# Reshaping an antibody against a Bacteroidales AAA family ATPase

The antibody Fv covers a surface made mostly of β-strands on an AAA family ATPase from Bacteroidales, where aliphatic and aromatic side chains lie among charged and polar ones.

Target: MGFYTKVEYHTNEGRIDLVLQTDQYIYIMEFKLNGTAEEALQQIKEKHYALPFEADSRKLLRIGINFSSKTRNIEKWLAED

Starting antibody: VH: QVQLVQSGAEVKKPGSSVKVSCKASGGNFSISLISWVRQAPGQGLEWMGWIFPVVGSANYAQKFQGRVIITADESSNTAYMELNSLKSEDTAVYYCAKNPSLTPDFKDKSLTPIFDIWGQGTMVTVSS VL: DIVLTQTPLSLPVSLGDQASISCRSSQSLVDSDGNTPLHWYLQKPGQSPKLLIYKVSNRASGVPDRFSGSGSGTDFTLKISRVEAEDLGVYFCSQSLSFSSVTFGAGTKLELK

Predicted starting complex, target first:
């Protein structure tokens, strides 16, 4: 069982919507409303949100999530390592 | 290794409600897509809805909209499904299920509803 | 709703036979990314369903290579190259093209002659 820390995380490039830290993994998550999951992942990469964790030995996953206001539901998820 | 353990069988009267729990063992509950699927005796599988616990957003199959409430408690790694206004047609085994864990080992990083891990099922019997 | 039609509904076999189960969708299951979210589950007697194949042809972890999936668009097939006793049960196809709607086929019972 892992330990979770989920927070809004401030960087020099901006604010990460959610960081989840477990024993083995760091998850960086961005959310869009009526955008695309691809745009969310691109923001993680363009804003260098992984940089604060570069010395960390845990593996990192980037997760982009798009919500639809029409369905009030997650439209799409994407993950990259 | 992830397991989903559900609450025990229930016998209910028409018009009442039932709340089934699904406790996950494993570190990824908050980012797990947890779905509820039911199976009437001798019948096939029927998806009811899902929840993404870290957001707390639940989504329901149209058939169940207005009668089902799916919730999650991250502090106990437990999801819940509550079905209201029970009818005899609601007699079924109720399963919780989750998507594959997001790890480097999993080859498919596009997160569509895929039910990798299933709970043991909870029999709910609705009879007068 | 997307309807999945499985054939046959019952498939009697002898151990060692090759088995083939069909799933036909009422509409194309190709999503905007070119993926096809068509999946196969096995429910053995008295057990919960278990994932066998996801996205047409990918075997889930621990699934023997005698199971294979194929197909495209609307027509999909699950094959078992050599049926073993532990393969008996009900096979369901499932689609998740829409994140707000998941449907299952009616099932195919694989049983001994």
């Amino acid at each position: 069982m892992g330990f979770y820390t989920k927070v809004e995380y401030h960087t020099n490039e901006g604010r990460i919507d959610l960081v989840l830290q477990t024993d083995q993994y760091i998850y960086i998550m961005e959310f869009k409303l009526n955008g695309t999951a691809e745009e969310a992942l691109q923001q993680i990469k363009e804003k260098h949100y992984a940089l604060p964790f570069e010395a960390d030995s845990r593996k990192l996953l980037r997760i982009g999530i798009n919500f639809s206001s029409k369905t009030r539901n997650i439209e799409k998820w994407l993950a990259e390592d | 290794q992830v397991q989903l353990v559900q609450s025990g069988a229930e016998v209910k009267k028409p018009g009442s409600s039932v709340k089934v729990s699904c406790k996950a063992s494993g570190g990824n509950f908050s980012i797990s897509l947890i779905s509820w699927v039911r199976q009437a005796p001798g019948q096939g599988l029927e998806w009811m809805g899902w929840i993404f616990p870290v957001v707390g957003s639940a989504n329901y199959a149209q058939k169940f909209q207005g009668r089902v409430i799916i919730t999650a408690d991250e502090s106990s790694n437990t999801a819940y499904m509550e079905l209201n206004s029970l009818k005899s047609e609601d007699t079924a085994v109720y399963y919780c299920a989750k998507n594959p864990s997001l790890t480097p080992d999993f080859k498919d990083k596009s997160l569509t509803p895929i039910f990798d891990i299933w709970g043991q099922g909870t029999m709910v019997t609705v009879s007068s | 709703d997307i309807v999945l039609t499985q054939t046959p509904l019952s498939l009697p076999v002898s151990l060692g036979d090759q088995a083939s189960i069909s799933c036909r969708s009422s509409q194309s299951l190709v999503d905007s990314d070119g993926n096809t979210p068509l999946h196969w589950y096995l429910q053995k007697p008295g057990q919960s369903p278990k994932l066998l194949i996801y996205k047409v042809s990918n075997r889930a972890s621990g699934v023997p290579d005698r199971f294979s999936g194929s197909g495209s668009g609307t027509d999909f097939t699950l094959k078992i190259s050599r049926v073993e006793a532990e393969d008996l049960g009900v096979y369901f196809c499932s689609q998740s093209l829409s994140f707000s709607s998941v449907t299952f086929g009616a099932g195919t019972k694989l049983e001994l002659k």

All structures and binding effects here are computed, not measured. Numbering runs sequentially along each chain, and antibody residues are heavy-chain unless marked light-chain. Each round modifies the current lead, initially the starting antibody.

## Heavy-chain Asn28Trp, Phe52Val, Asn59Leu, Leu111Met

Asn28 (CDR-H1) hydrogen-bonds to target Tyr4 and Tyr27, and Asn59 (CDR-H2) to target Asn73. Phe52 (CDR-H2) covers target Met29, Ile65, Ile74 and Trp77, the last shared with Leu111 (CDR-H3). What do these swaps do?

They bring a predicted loss and are dropped. No reliable binding arrangement emerges, so the cause is uncertain, though polar partners and an aromatic ring disappear together.

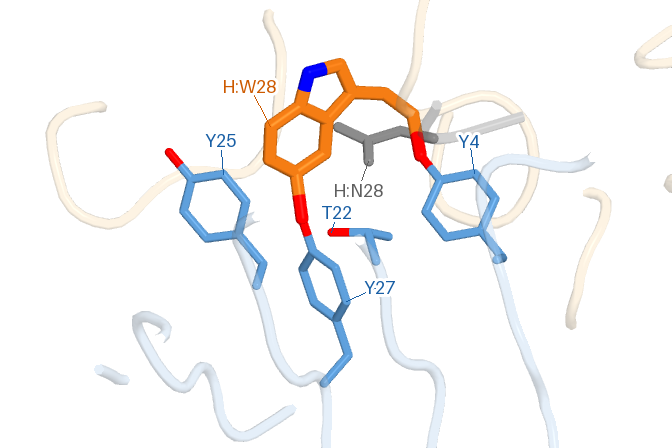
Heavy-chain Asn28Trp near target Tyr4 and Tyr27, with the old side chain gray, the new orange and the target blue. Only one of the repeated predictions is pictured each time, with dashes for its possible hydrogen bonds; the text counts only contacts that most of the models share.

## Heavy-chain Leu33Ile, Trp50Leu, Val54Ile, Ser57Thr

Leu33 (CDR-H1) rests against target Trp77. In CDR-H2, Trp50 meets target Asn73 and Ile74, Val54 meets target Leu18, and Ser57 grazes target Arg72. How does this set fare?

A predicted gain makes it the current lead. Ile54 adds target Met29 and Thr57 hydrogen-bonds to target Asn73, while Ile33 and Leu50 make little contact. Isoleucine's longer hydrophobic reach may help, but no swap is isolated.

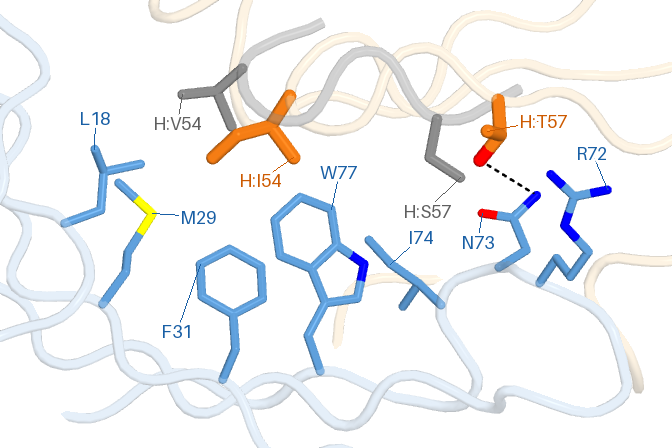
Heavy-chain Val54Ile and Ser57Thr with target Leu18, Met29 and Asn73.

## Heavy-chain Ile31Val, Thr103Asp

Ile31 (CDR-H1) lies against target Tyr27, Met29 and Trp77, and Thr103 (CDR-H3) against target Tyr25. What follows from trimming one and charging the other?

The predicted gain is large, and both swaps are kept. Val31 retains only target Tyr27, and Asp103 has no steady partner, so local contacts don't explain it. The interface may settle differently: Leu50 now reaches target Trp77, Phe52 target Ile65, and Ile54 target Leu20, although other contacts lapse.

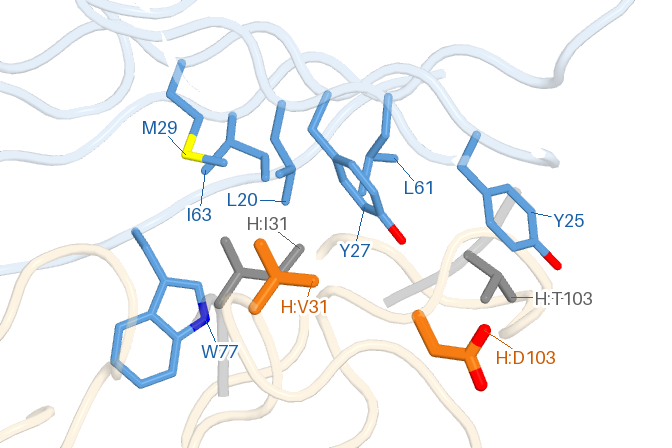
Heavy-chain Ile31Val and Thr103Asp with target Tyr25, Tyr27 and Met29.

## Heavy-chain Thr57Asn, Asn99Arg, Leu102Phe

Thr57 now sits against target Phe67 and Ile74. In CDR-H3, Asn99 brushes target Trp77, and Leu102 contacts target Ile63 and Trp77. Which way does this round go?

It gives a large predicted loss, and the current lead stays. Phe102 meets target Tyr27, Leu61 and Ile63, but Asn57 only skims the surface and Arg99 finds no steady partner. Losing threonine's methyl group or adding an unpaired charge could be responsible.

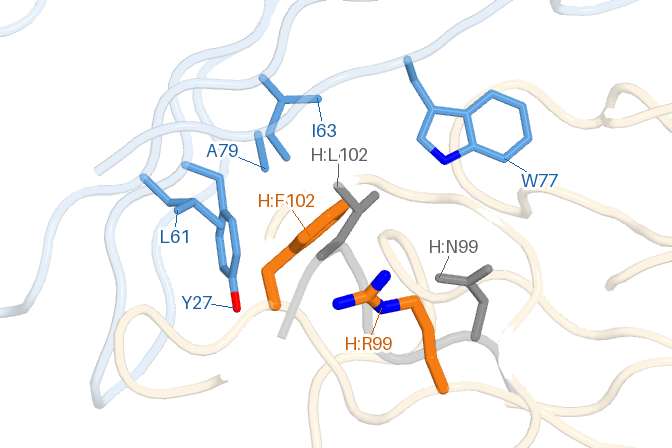
Heavy-chain Leu102Phe and Asn99Arg with target Tyr27, Ile63 and Trp77.

## Heavy-chain Phe52Leu, Ile54His, Leu111Met

Phe52 covers target Ile65 and Ile74, Ile54 spans target Lys6, Leu18, Leu20 and Met29, and Leu111 grazes target Trp77. How do the replacements compare?

A predicted loss rules them out. Leu52 loosens and His54 gives up target Leu20 and Met29, though Met111 gains a backbone hydrogen bond to target Trp77. Smaller or more polar side chains probably cover this hydrophobic patch less well.

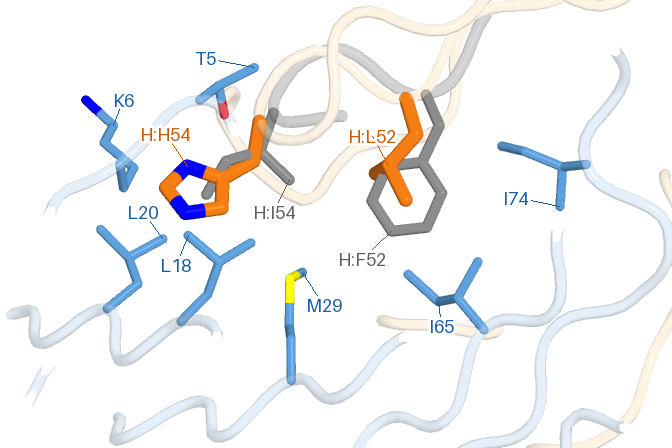
Heavy-chain Ile54His and Phe52Leu with target Leu18, Met29 and Ile65.

## Heavy-chain Val31Lys, Ser101Lys, Leu102Ile, Lys109Gly

Val31 touches target Tyr27. In CDR-H3, Ser101 hydrogen-bonds to target Trp77, Leu102 meets target Ile63 and Trp77, and Lys109 crosses target Leu61 and Ala79 to pair with target Asp81. What does redistributing lysines do?

The set is discarded with a large predicted loss. The complex cannot be modelled confidently; charges beside aromatic rings and the missing salt bridge are plausible causes.

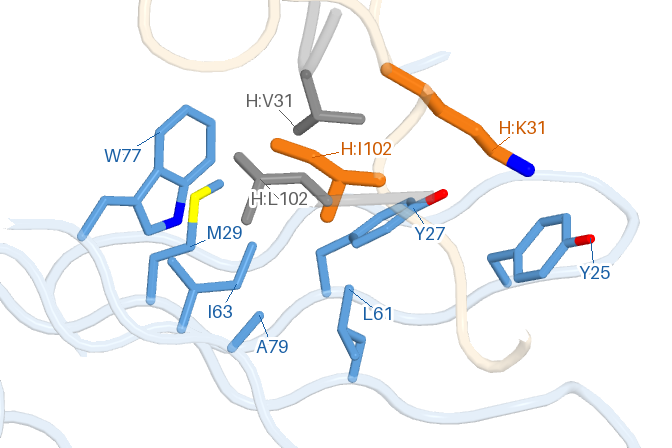
Heavy-chain Leu102Ile and Val31Lys with target Tyr27, Ile63 and Trp77.

## Heavy-chain Ile54Tyr, Leu102Val

Ile54 occupies the patch around target Leu18 and Leu20, while Leu102 bridges target Ile63 and Trp77. What if the first grows and the second shrinks?

A large predicted loss leaves the current lead in place. Tyr54 gains a backbone hydrogen bond to target Lys6 but leaves target Leu20. Val102 trades target Ile63 for Tyr27 and Leu61, and Ser101 loses its hydrogen bond. Either size change may disturb the fit.

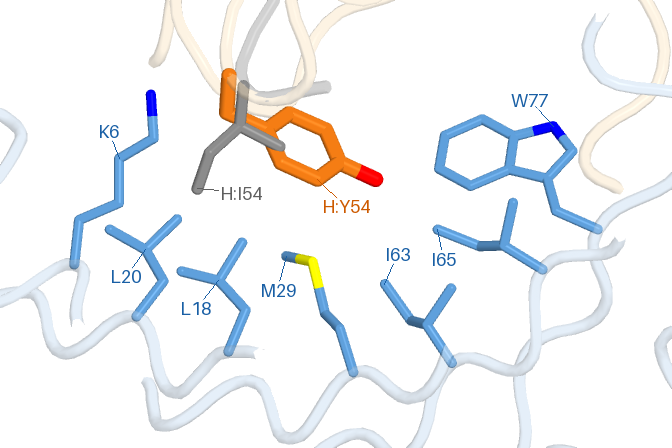
Heavy-chain Ile54Tyr with target Lys6, Leu18, Leu20 and Met29.

## Heavy-chain Asp105Lys; light-chain Ser100Ile

Asp105 (CDR-H3) hydrogen-bonds to target Tyr25 and pairs with target Lys59. Light-chain Ser100 (CDR-L3) hydrogen-bonds to target Asn73. What happens when both change?

The predicted loss is large, and neither is kept. No dependable structure results, but lysine would likely repel target Lys59, and isoleucine lacks serine's hydroxyl.

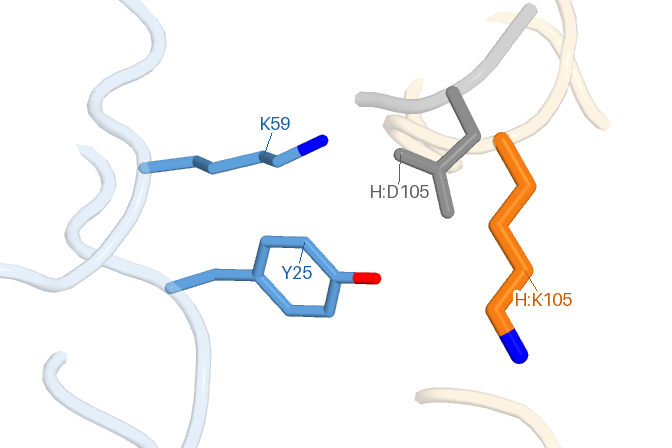
Heavy-chain Asp105Lys with target Tyr25 and Lys59.

## Heavy-chain Ser101Gly; light-chain Phe99Asn

Ser101 hydrogen-bonds to target Trp77, and light-chain Phe99 (CDR-L3) lies along target Glu75, Lys76 and Trp77. How do smaller residues perform?

They are set aside after a predicted loss. Gly101 makes no steady contact, light-chain Asn99 keeps only target Trp77, and light-chain Asp33 loses its salt bridge. New contacts from Leu111 apparently fail to compensate.

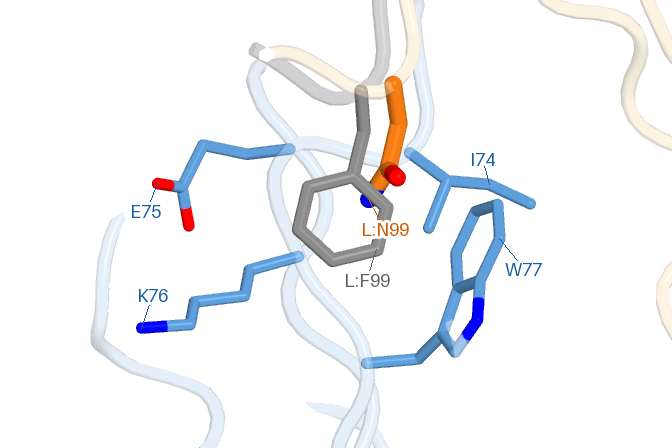
Light-chain Phe99Asn with target Glu75, Lys76 and Trp77.

## Heavy-chain Asn28Ser, Thr57Ile

Asn28 lightly brushes target Leu20, Thr22 and Tyr27, while Thr57 contacts target Phe67 and Ile74. What does this pair of swaps yield?

It yields a large predicted loss and is dropped. Ile57 keeps the same partners, Ser28 has no steady one, and Ser101's hydrogen bond disappears as Leu111 gains contacts. These changes hardly explain the size of the effect.

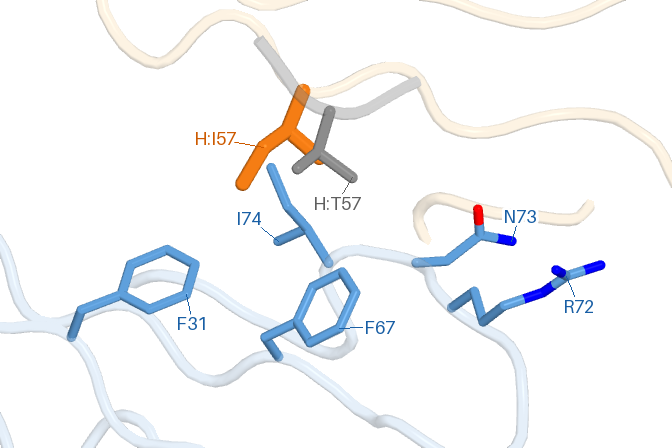
Heavy-chain Thr57Ile with target Phe31, Phe67 and Ile74.

## Heavy-chain Asn59Gln, Asn99Trp, Lys109Trp

Asn59 hydrogen-bonds to the backbone of target Ile74, Asn99 skims target Trp77, and Lys109 pairs with target Asp81. What does extra bulk do?

The current lead stands, as the swaps bring a large predicted loss. With no trustworthy model of the complex, crowding and the lost salt bridge remain guesses.

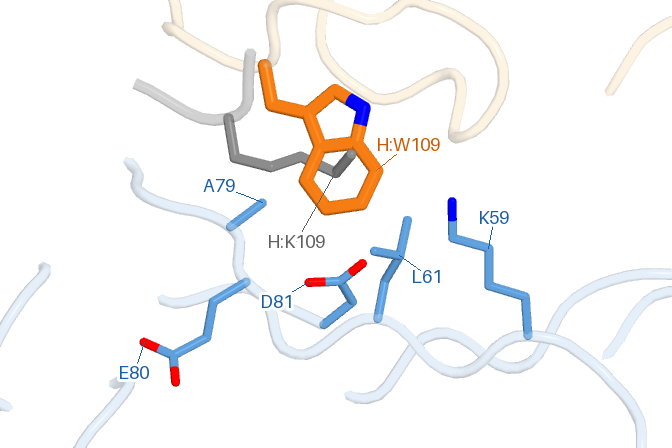
Heavy-chain Lys109Trp with target Leu61, Ala79 and Asp81.

## Heavy-chain Leu50Pro; light-chain Asp33Gln, Phe99Met

Leu50 and light-chain Phe99 both touch target Trp77. Light-chain Asp33 (CDR-L1) pairs with target Lys76 but sits near the like-charged target Glu38. Where does the balance fall?

It falls toward a large predicted loss, so nothing carries forward. Pro50 and light-chain Met99 still reach target Trp77, but light-chain Gln33 disengages. The salt bridge may outweigh the repulsion, or proline may distort the backbone.

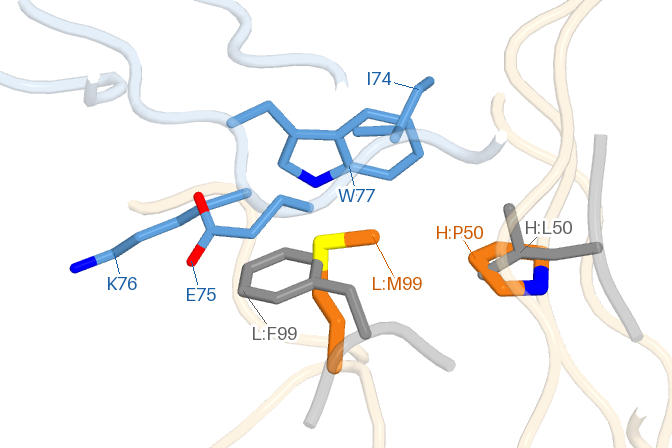
Light-chain Phe99Met and heavy-chain Leu50Pro with target Ile74, Lys76 and Trp77.

## Heavy-chain Ser110Ala, Ile114Trp; light-chain Asp33Ser

Ser110 and Ile114 (CDR-H3) have no steady target partners, whereas light-chain Asp33 pairs with target Lys76. How does this combination compare?

It shows a large predicted loss and is discarded. Light-chain Ser33 hydrogen-bonds to target Lys76, Ala110 grazes target Trp77, and Trp114 stays unengaged. Lost charge pairing may matter, as may contacts shed by Leu50, Phe52 and Ser101.

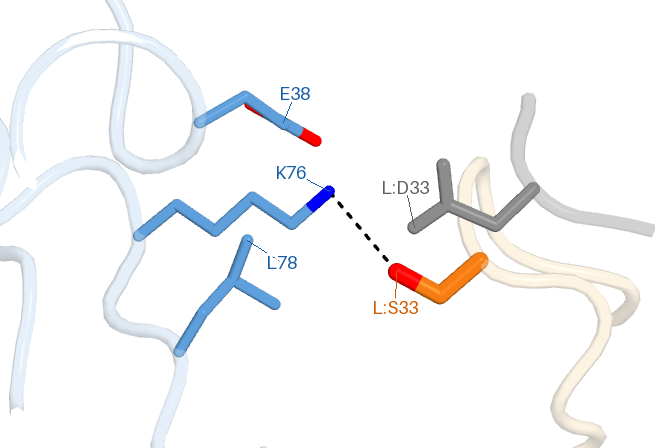
Light-chain Asp33Ser with target Glu38 and Lys76.

## Heavy-chain Thr57Ile; light-chain Asp33Asn, Ser100Gly

Thr57 meets target Phe67 and Ile74, while light-chain Asp33 and Ser100 engage target Lys76 and Asn73, respectively. What comes of reducing polarity?

A large predicted loss follows, leaving the current lead unchanged. Ile57 keeps its neighbours, but both light-chain positions largely disengage. Ser101's hydrogen bond and Lys109's salt bridge also vanish, suggesting a cumulative polar cost.

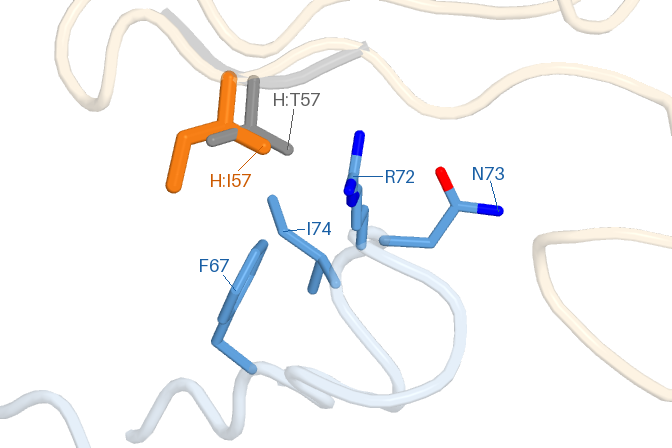
Heavy-chain Thr57Ile with target Phe67, Asn73 and Ile74.

## Heavy-chain Asn28Ser, Ala58Val

Asn28 skims target Leu20, Thr22 and Tyr27, and Ala58 (CDR-H2) skims target Arg72 and Asn73. What do swaps at such light contacts do?

They produce a large predicted loss and are dropped. Both new residues remain marginal, but Phe52 leaves target Ile65 and Ile74 for target Trp77, which Leu50 releases. The effect may therefore be indirect.

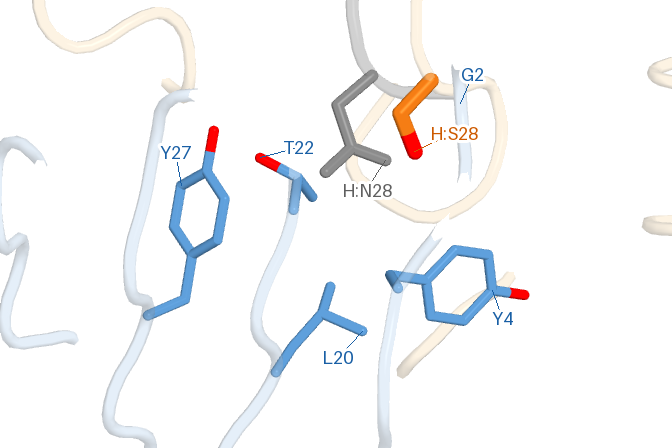
Heavy-chain Asn28Ser with target Leu20, Thr22 and Tyr27.

## Heavy-chain Val55Asn, Leu102Phe, Thr112Ser

Val55 (CDR-H2) rests against target Phe31 and Phe67, and Leu102 against target Ile63 and Trp77. Thr112 (CDR-H3) has no steady partner. How does this set fare?

It earns a predicted gain and becomes the current lead. Phe102 keeps leucine's partners and adds target Ile65 and Ala79, Asn55 retains target Phe67, and Ser112 brushes target Trp77. The ring may fill this hydrophobic surface better. However, it sits differently alongside Thr57Asn and Asn99Arg, in a large predicted loss, so any benefit seems to depend on context.

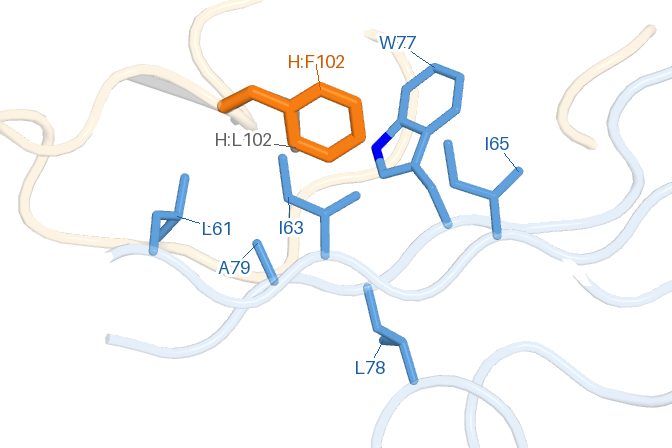
Heavy-chain Leu102Phe with target Ile63, Ile65, Trp77 and Ala79.

## What this target wants

The best design shows a large predicted gain over the start, with a confidently modelled interface. It carries heavy-chain Ile31Val, Leu33Ile, Trp50Leu, Val54Ile, Val55Asn, Ser57Thr, Leu102Phe, Thr103Asp and Thr112Ser.

Final antibody: VH: QVQLVQSGAEVKKPGSSVKVSCKASGGNFSVSIISWVRQAPGQGLEWMGLIFPINGTANYAQKFQGRVIITADESSNTAYMELNSLKSEDTAVYYCAKNPSFDPDFKDKSLSPIFDIWGQGTMVTVSS VL: DIVLTQTPLSLPVSLGDQASISCRSSQSLVDSDGNTPLHWYLQKPGQSPKLLIYKVSNRASGVPDRFSGSGSGTDFTLKISRVEAEDLGVYFCSQSLSFSSVTFGAGTKLELK

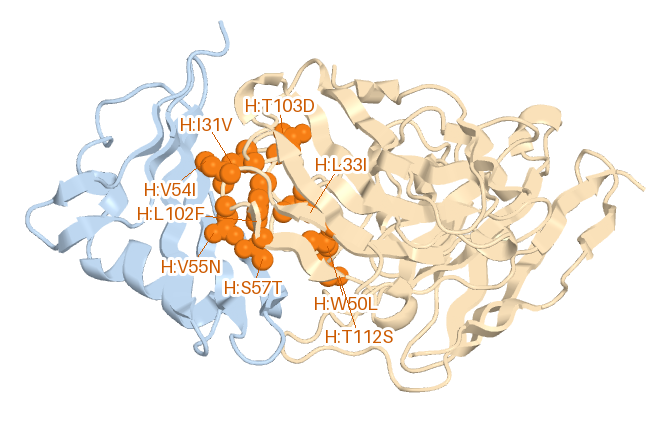
The final complex, with the target pale blue, the antibody pale orange and changed side chains as orange spheres.

Every round combines swaps, so individual preferences are inferences. The predictions favor fitted hydrophobic cover: heavy-chain Ile54 over target Leu18 and Met29, Phe52 over target Ile65, and phenylalanine or leucine at heavy-chain 102 over target Ile63 and Trp77. Modest aliphatic residues suit heavy-chain 31, 33 and 50, threonine suits heavy-chain 57, and an aromatic ring suits light-chain 99.

They also favor keeping the salt bridges from heavy-chain Asp105 to target Lys59, heavy-chain Lys109 to target Asp81, and light-chain Asp33 to target Lys76. Small hydrogen-bonding residues complete the interface: heavy-chain Ser101 at target Trp77, heavy-chain Asn59 at target Ile74, and light-chain Ser100 at target Asn73.

The predictions disfavor combinations that neutralize or reverse those charges, shrink heavy-chain Phe52, replace heavy-chain Asn28, put rings at heavy-chain 54, or add bulk at heavy-chain 99.